# A minibinder for a Terriglobus cupin

A glutamine flanked by two histidines lies in a loop of the Cupin 2 conserved barrel domain protein from Terriglobus, offering its backbone for hydrogen bonding. Around it sits a helical minibinder of 74 residues. All structures and binding effects described here are computed, and none is measured.

Target sequence: MQNRRDLLAALPALALFGPALAAAQEPASDTKTGPVGTTDGTARLAHNTIFRYSDMKVSRSANGESRAILSGTLPTGEGLEMHETMLLPGHAPHPPHQHMHSEMLLVRSGTLSWLVNGKQETAGPGDILFAASQELHGVNNIGTANAEYFVVAIGPNLKK

Starting binder: MSLDFFSKEMVRYILKKYLELEKSLPPEELKKELYEYAKEMYEDDEEKKEKFKKFFEENTIEEIEKKLEEYLKQ

Predicted starting complex, target first:
């Protein structure tokens, strides 16, 4: 049996239920068809929300998988896109490229190479790979296991 | 001729891809594959894509390879 004190220690935030109940009465975005990332998610990005793992659409290819998480324009004007990638050993998602938006990869598992200043650098779990605007970058899985990382892209010219 | 639509680093990647494929593909297919590869390197710069599309259309694969190599020597 779980320790009842551990459950109570997790409840201090729930003691704040009063204002949250009023906020919880506003309808979240209705259950429109499609996972996050199949339509513009801008309305969802204007309010506190949870992007549920079970709602995320997975796309598969010869290189691995991409799990769409969120996409849209922030109330402050910035474009934002996020997905999770799994790369099979020896694969890259695409050729090295560049674009106007900035991007970061948050490595969960595996061993990746990252193009930095014309050199391939090694990265692993916990590392953050940053792609600056208009700089050529590319990632490869150079390990023997699947690599997994989140991609967060922010700025103009995000894919729709 | 100026190749301002490619950085030297991009040219190195394009030439590496050329070497990987040249023994596997006939000239026109190799040219098409290199063009598609270069297109993917520019996600969102349609002006530069149009410029190098013209570069690929107006040259044979042999001329492309030679011009890219000469560009790296500048």
């Amino acid at each position: 049996m779980q320790n009842r004190r551990d459950l109570l220690a997790a409840l201090p935030a729930l003691a704040l239920f009063g204002p949250a109940l009023a906020a919880a009465q506003e309808p979240a975005s209705d259950t429109k068809t499609g996972p996050v990332g199949t339509t513009d998610g801008t309305a969802r990005l204007a309010h506190n929300t949870i992007f549920r793992y079970s709602d995320m659409k997975v796309s598969r290819s010869a290189n691995g998988e991409s799990r769409a998480i969120l996409s849209g324009t922030l109330p402050t004007g910035e474009g934002l896109e996020m997905h999770e990638t799994m790369l099979l050993p020896g694969h890259a998602p695409h050729p090295p490229h560049q674009h106007m938006h900035s991007e970061m990869l948050l490595v969960r598992s595996g061993t990746l190479s990252w193009l930095v200043n014309g050199k391939q650098e090694t990265a692993g779990p916990g590392d953050i790979l940053f792609a600056a605007s208009q700089e050529l970058h590319g990632v490869n899985n150079i390990g023997t296991a699947n690599a997994e990382y989140f991609v967060v892209a922010i700025g103009p010219n995000l894919k729709k | 001729m100026s190749l301002d639509f490619f950085s030297k680093e991009m040219v190195r990647y394009i030439l590496k891809k050329y070497l990987e494929l040249e023994k596997s593909l006939p000239p026109e297919e190799l040219k098409k594959e290199l063009y598609e590869y270069a297109k993917e390197m520019y996600e969102d710069d349609e002006e530069k894509k149009e410029k190098f599309k013209k570069f690929f259309e107006e040259n044979t694969i042999e001329e492309i390879e030679k011009k890219l190599e000469e560009y790296l020597k500048q």

That glutamine, target Q98, pairs with the backbone of binder M41, at the end of helix 2, and of E43, in the following loop. Binder helix 1 lies against target P96, L115 and L136. Each step mutates the incumbent, the best design so far. Mutations are always in the binder, and residues numbered above 74 belong to the target.

## Step 1: Y13L/E40L

Y13, in helix 1, touches target P96, L115 and L136 and hydrogen-bonds to Q120; E40, in helix 2, rests on P95. Introducing Y13L/E40L keeps predicted affinity about the same, and the incumbent stays.

The binder shifts, with L13 touching only P96 and L40 still on P95. The tyrosine's wider contacts seem dispensable, unless L40 compensates for their loss.

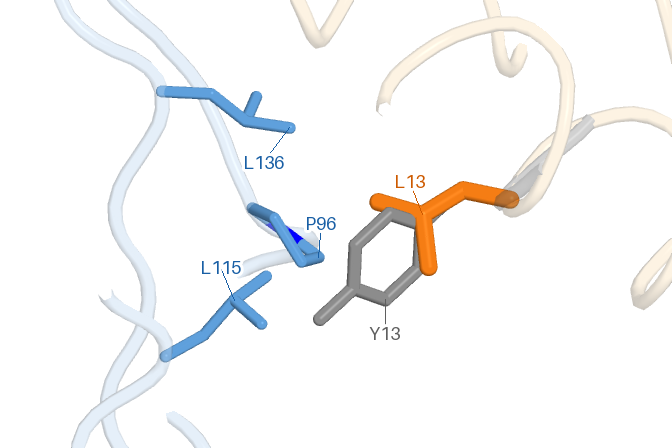
Y13L near target P96, L115 and L136, with the old binder overlaid on the new pose (old side chain gray, new orange, target blue). Throughout, dashed lines are the polar contacts of just the one model drawn; the description keeps to bonds found in a majority of the models.

## Step 2: M10Q/D44S

M10, in helix 1, lies against target Q98 and L136. Loop residue D44 touches H99 and hydrogen-bonds to N157 and the M100 backbone. Adding M10Q/D44S should make binding far weaker.

The variant has no reliable placement and is dropped. Serine may be too short for aspartate's hydrogen bonds, and glutamine may be too polar beside L136.

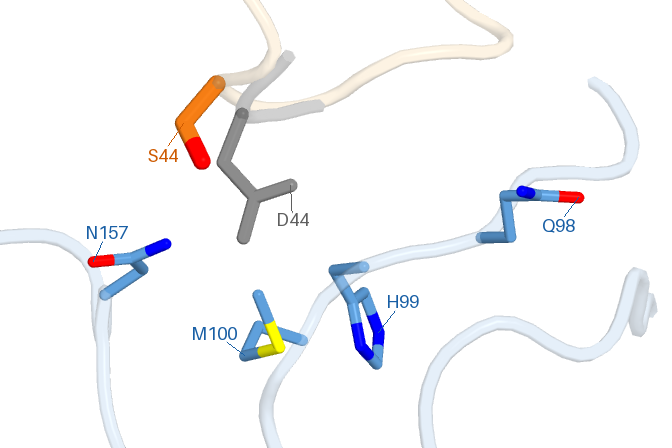
D44S on the earlier pose, near target H99, M100 and N157.

## Step 3: M41H/E43D

M41 and E43 both bond to the target Q98 backbone; E43 also hydrogen-bonds to H97 and touches H99 and K159. The predicted consequence of M41H/E43D is greatly weakened binding.

No dependable complex emerges. Changing both side chains may disturb the backbone pairing, but their effects cannot be separated.

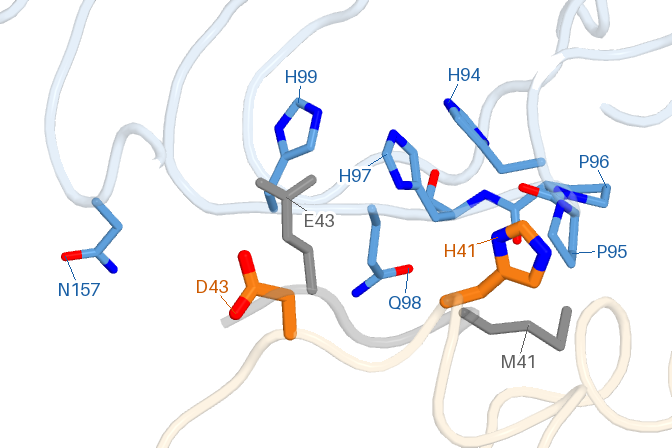
M41H/E43D on the earlier pose, along target H97, Q98 and H99.

## Step 4: E40M/M41I

E40 meets target P95, while M41 pairs with Q98. Following E40M/M41I, modelled binding is sharply reduced.

The pose is uncertain. Isoleucine branches close to the backbone and could distort the helix end that faces Q98.

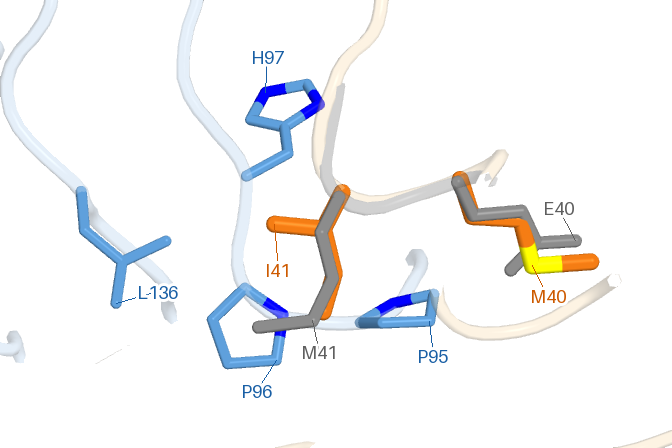
E40M/M41I on the earlier pose, beside target P95, P96 and L136.

## Step 5: M10L/E40F/E43L

M10 contacts target Q98 and L136, E40 contacts P95, and E43 spans H97 to H99 and reaches K159. Carrying M10L/E40F/E43L, the binder is expected to bind far worse than the incumbent.

Its contacts cannot be assigned. Leucine at 43 removes a carboxylate from among histidines and a lysine, a plausible cost, though the other mutations may contribute.

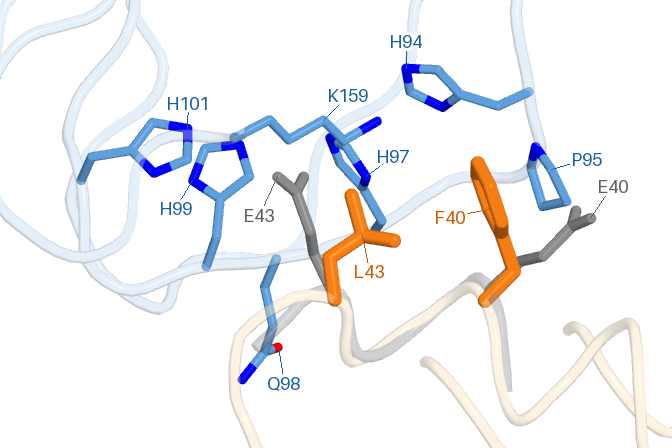
E40F/E43L on the earlier pose, near target P95, H97 and K159.

## Step 6: M10S/M41Y

Both methionines meet target Q98, and M10 also touches L136. The computed effect of M10S/M41Y is strongly unfavorable for binding.

No clear docking geometry results. Serine probably leaves L136 poorly covered, while a rigid tyrosine ring may not fit where methionine does.

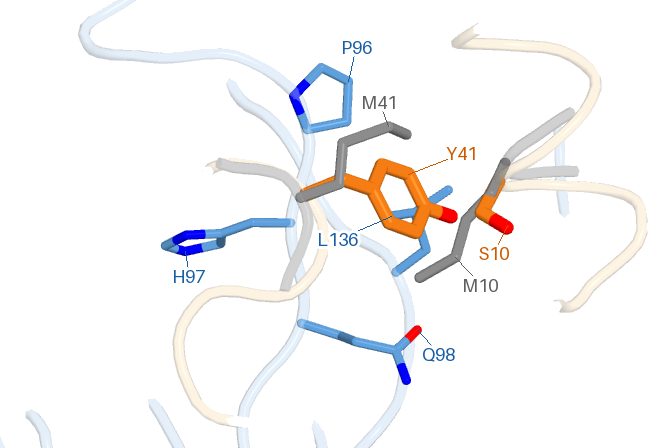
M10S/M41Y on the earlier pose, near target Q98 and L136.

## Step 7: Y13K/M41Q

Y13 covers target P96, L115 and L136 and bonds to Q120; M41 pairs with Q98. Introducing Y13K/M41Q greatly lowers predicted affinity.

The binder's position is unresolved. Both mutations bring polar groups toward a largely nonpolar patch, where shedding water is likely to be costly.

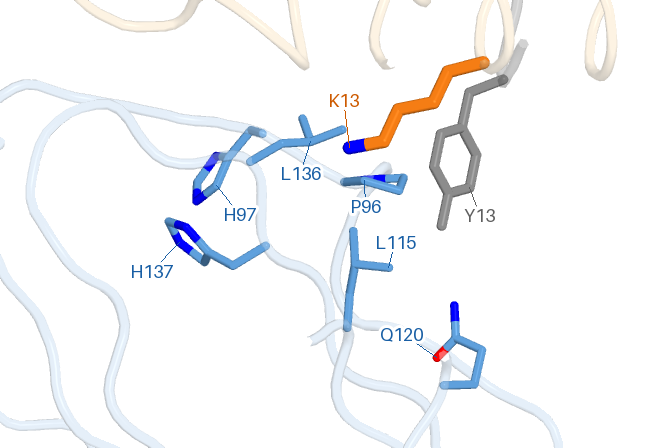
Y13K on the earlier pose, among target P96, L115, Q120 and L136.

## Step 8: M10K/E43D

M10 leans on target Q98 and L136, and E43 engages H97, Q98, H99 and K159. Adding M10K/E43D should make binding much weaker.

There is no trustworthy pose to inspect. A charge beside L136 could be responsible, as could the shorter acid at 43.

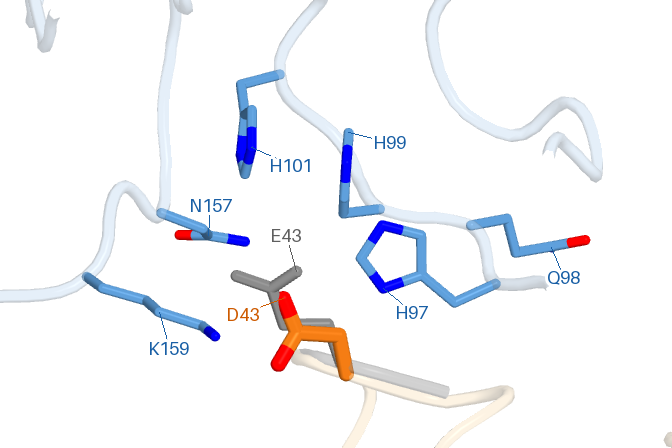
E43D on the earlier pose, near target H97, H99 and K159.

## Step 9: Y13I/E43D/D45N

Y13 reaches target P96, L115, Q120 and L136, and E43 bonds to H97 and Q98. Loop residue D45 has no lasting target contact. The predicted consequence of Y13I/E43D/D45N is strengthened binding, and this variant becomes the incumbent.

The pose shifts. I13 touches only P96, and N45 stays out of steady contact. D43 keeps the Q98 backbone bond, rests against H97 and H99, and forms a salt bridge with K159, while the H97 hydrogen bond disappears.

The salt bridge may explain the gain, although no mutation is isolated. Since aspartate is acceptable here, suspicion in steps 3 and 8 moves toward M41H and M10K.

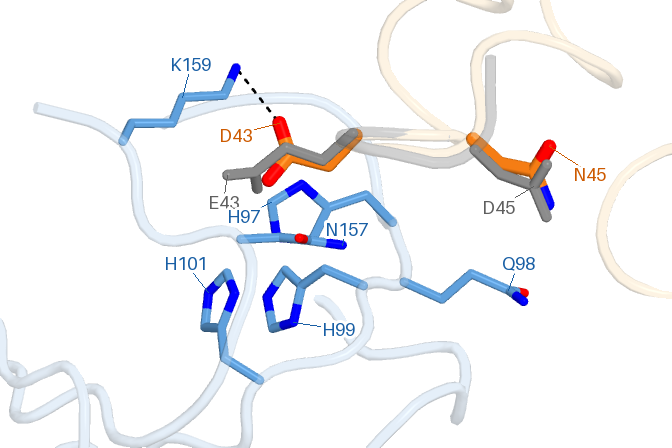
E43D/D45N with target H97, Q98, H99 and K159.

## Step 10: Y42T/D43E

Loop residue Y42 lies against target Q98, and D43 pairs with K159. Following Y42T/D43E, predicted binding is greatly reduced.

No settled pose is found. Glutamate permits one in the starting design, so losing the aromatic ring beside Q98 is the likelier reason for that.

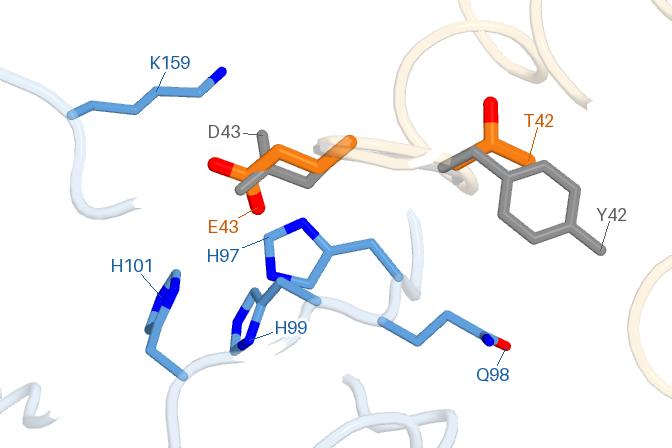
Y42T/D43E on the earlier pose, near target Q98 and K159.

## Step 11: Y37L/Y42W/D43K

Y37, in helix 2, touches target P95, Y42 touches Q98, and D43 holds the salt bridge. Carrying Y37L/Y42W/D43K, the binder is predicted to bind far worse than the incumbent.

Its placement is doubtful. Lysine at 43 would be expected to repel K159, and the two replaced tyrosines may add packing defects.

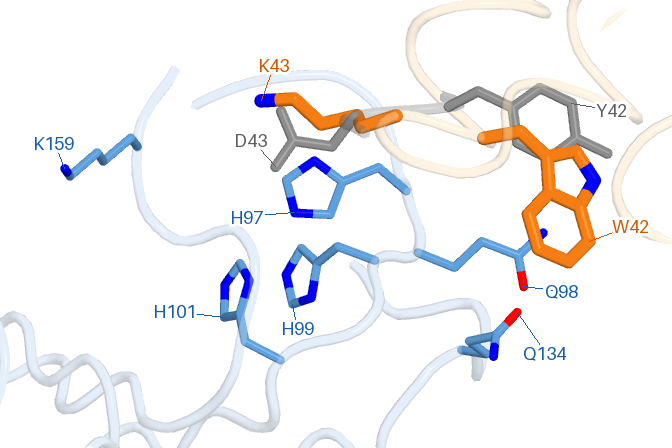
Y42W/D43K with target Q98, H99 and K159.

## Step 12: M1Q/F52I

Neither M1, at the binder's N-terminus, nor F52, in helix 3, contacts the target consistently. The computed effect of M1Q/F52I is strongly favorable for binding, and both mutations join the incumbent.

Q1 and I52 make no steady target contact either, so contacts do not explain the gain. Altered packing among the binder's helices is one possibility.

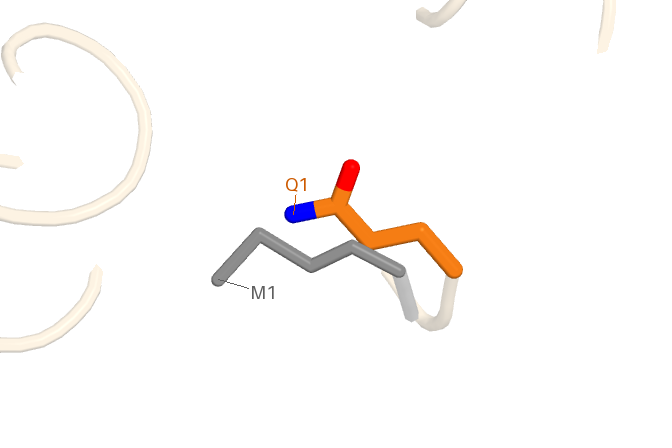
M1Q, with no target residue near enough to draw.

## Step 13: M10S/Y42D/D44G

M10 and Y42 both touch target Q98, and D44 bonds to M100 and N157. Introducing M10S/Y42D/D44G lowers predicted affinity steeply.

The complex is poorly defined. The mutations strip away nonpolar surface, and glycine probably loosens the loop as well as removing its carboxylate at 44.

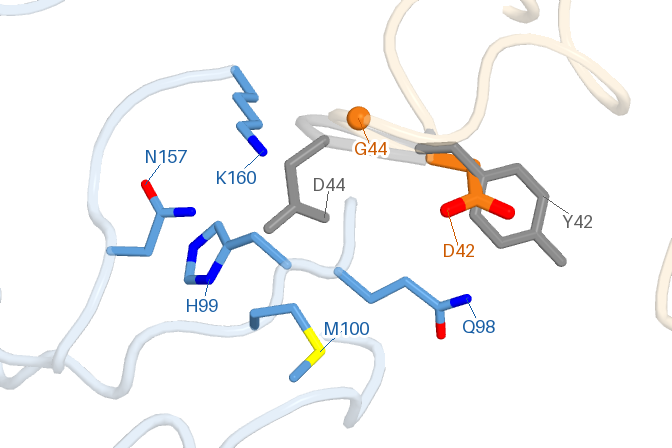
Y42D/D44G with target Q98, M100 and N157.

## Step 14: E9R/M41S

In the incumbent, E9 of helix 1 and M41 both touch target L136, and M41 retains its Q98 bond. Adding E9R/M41S should make binding far weaker.

No convincing pose remains. Serine could still offer the backbone bond but little cover for L136; the charge reversal at 9 may also matter.

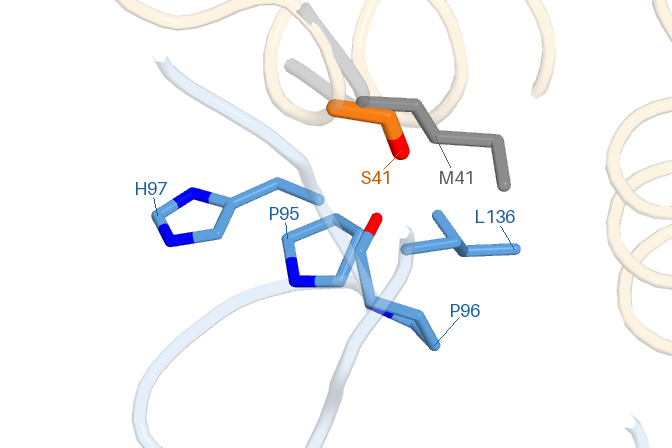
M41S on the earlier pose, near target P96, H97 and L136.

## Step 15: M10S/D43E

M10 sits against target Q98 and L136, while D43 pairs with K159. The predicted consequence of M10S/D43E is much weaker binding.

S10 only grazes L136. E43 keeps the Q98 bond and regains the H97 hydrogen bond, but touches K159 without a salt bridge. D44 gains contact with M100, apparently too little to offset the lost packing and charge pairing.

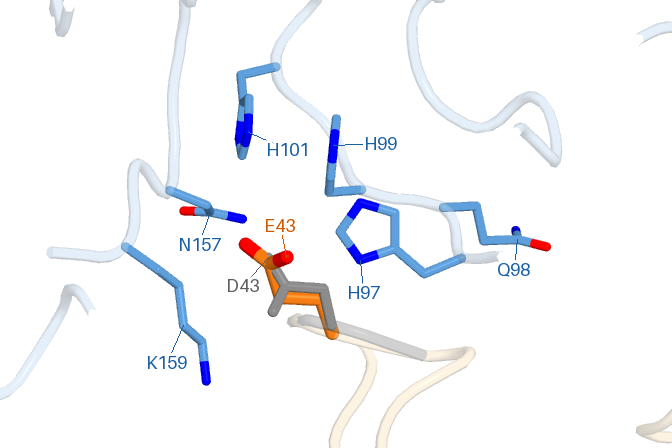
D43E with target H97, Q98, H99 and K159.

## Step 16: E40M/M41Q/D43N

E40 touches target P95, M41 meets Q98 and L136, and D43 bridges to K159. Following E40M/M41Q/D43N, modelled binding is severely reduced, and the incumbent stands.

The pose cannot be established. Asparagine keeps aspartate's size without its charge, and glutamine is more polar than methionine; either could weaken the interface.

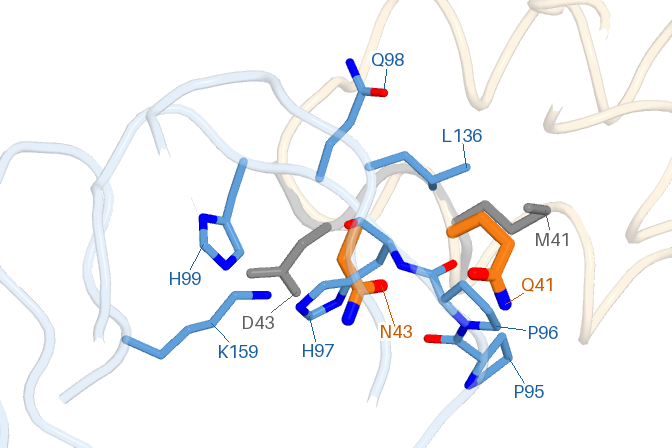
M41Q/D43N on the earlier pose, near target Q98, L136 and K159.

## The resulting design and what the target favors

The best design comes from step 12 and carries M1Q/Y13I/E43D/D45N/F52I. It is predicted to bind far better than the start, through a confidently modelled interface.

Final binder: QSLDFFSKEMVRIILKKYLELEKSLPPEELKKELYEYAKEMYDDNEEKKEKIKKFFEENTIEEIEKKLEEYLKQ

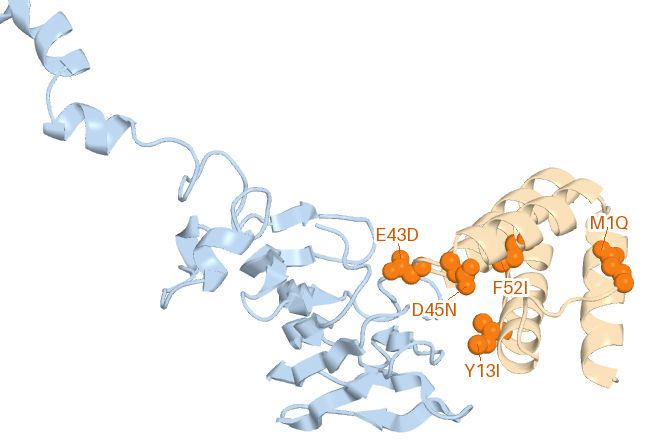
The final complex, with the target pale blue, the binder pale orange and the mutated side chains as orange spheres.

The predictions favor a binder whose residues 41 and 43 pair with the backbone of target Q98. On the polar side, they favor aspartate at 43 for target K159 and aspartate at 44 for N157 and the M100 backbone. On the nonpolar side, they favor flexible methionines at 10 and 41 against L136. Binder Y42 covers Q98, while Y37 and E40 meet P95. Position 13 can manage with an aliphatic side chain on P96, and positions outside the interface also deserve attention.

The predictions disfavor variants that replace either methionine, Y42 or D44, remove the negative charge at 43, or put lysine at 13. Binder K49 remains near the like-charged target K159, an untested liability. Because every mutation comes in combination, each preference for a single position remains an inference.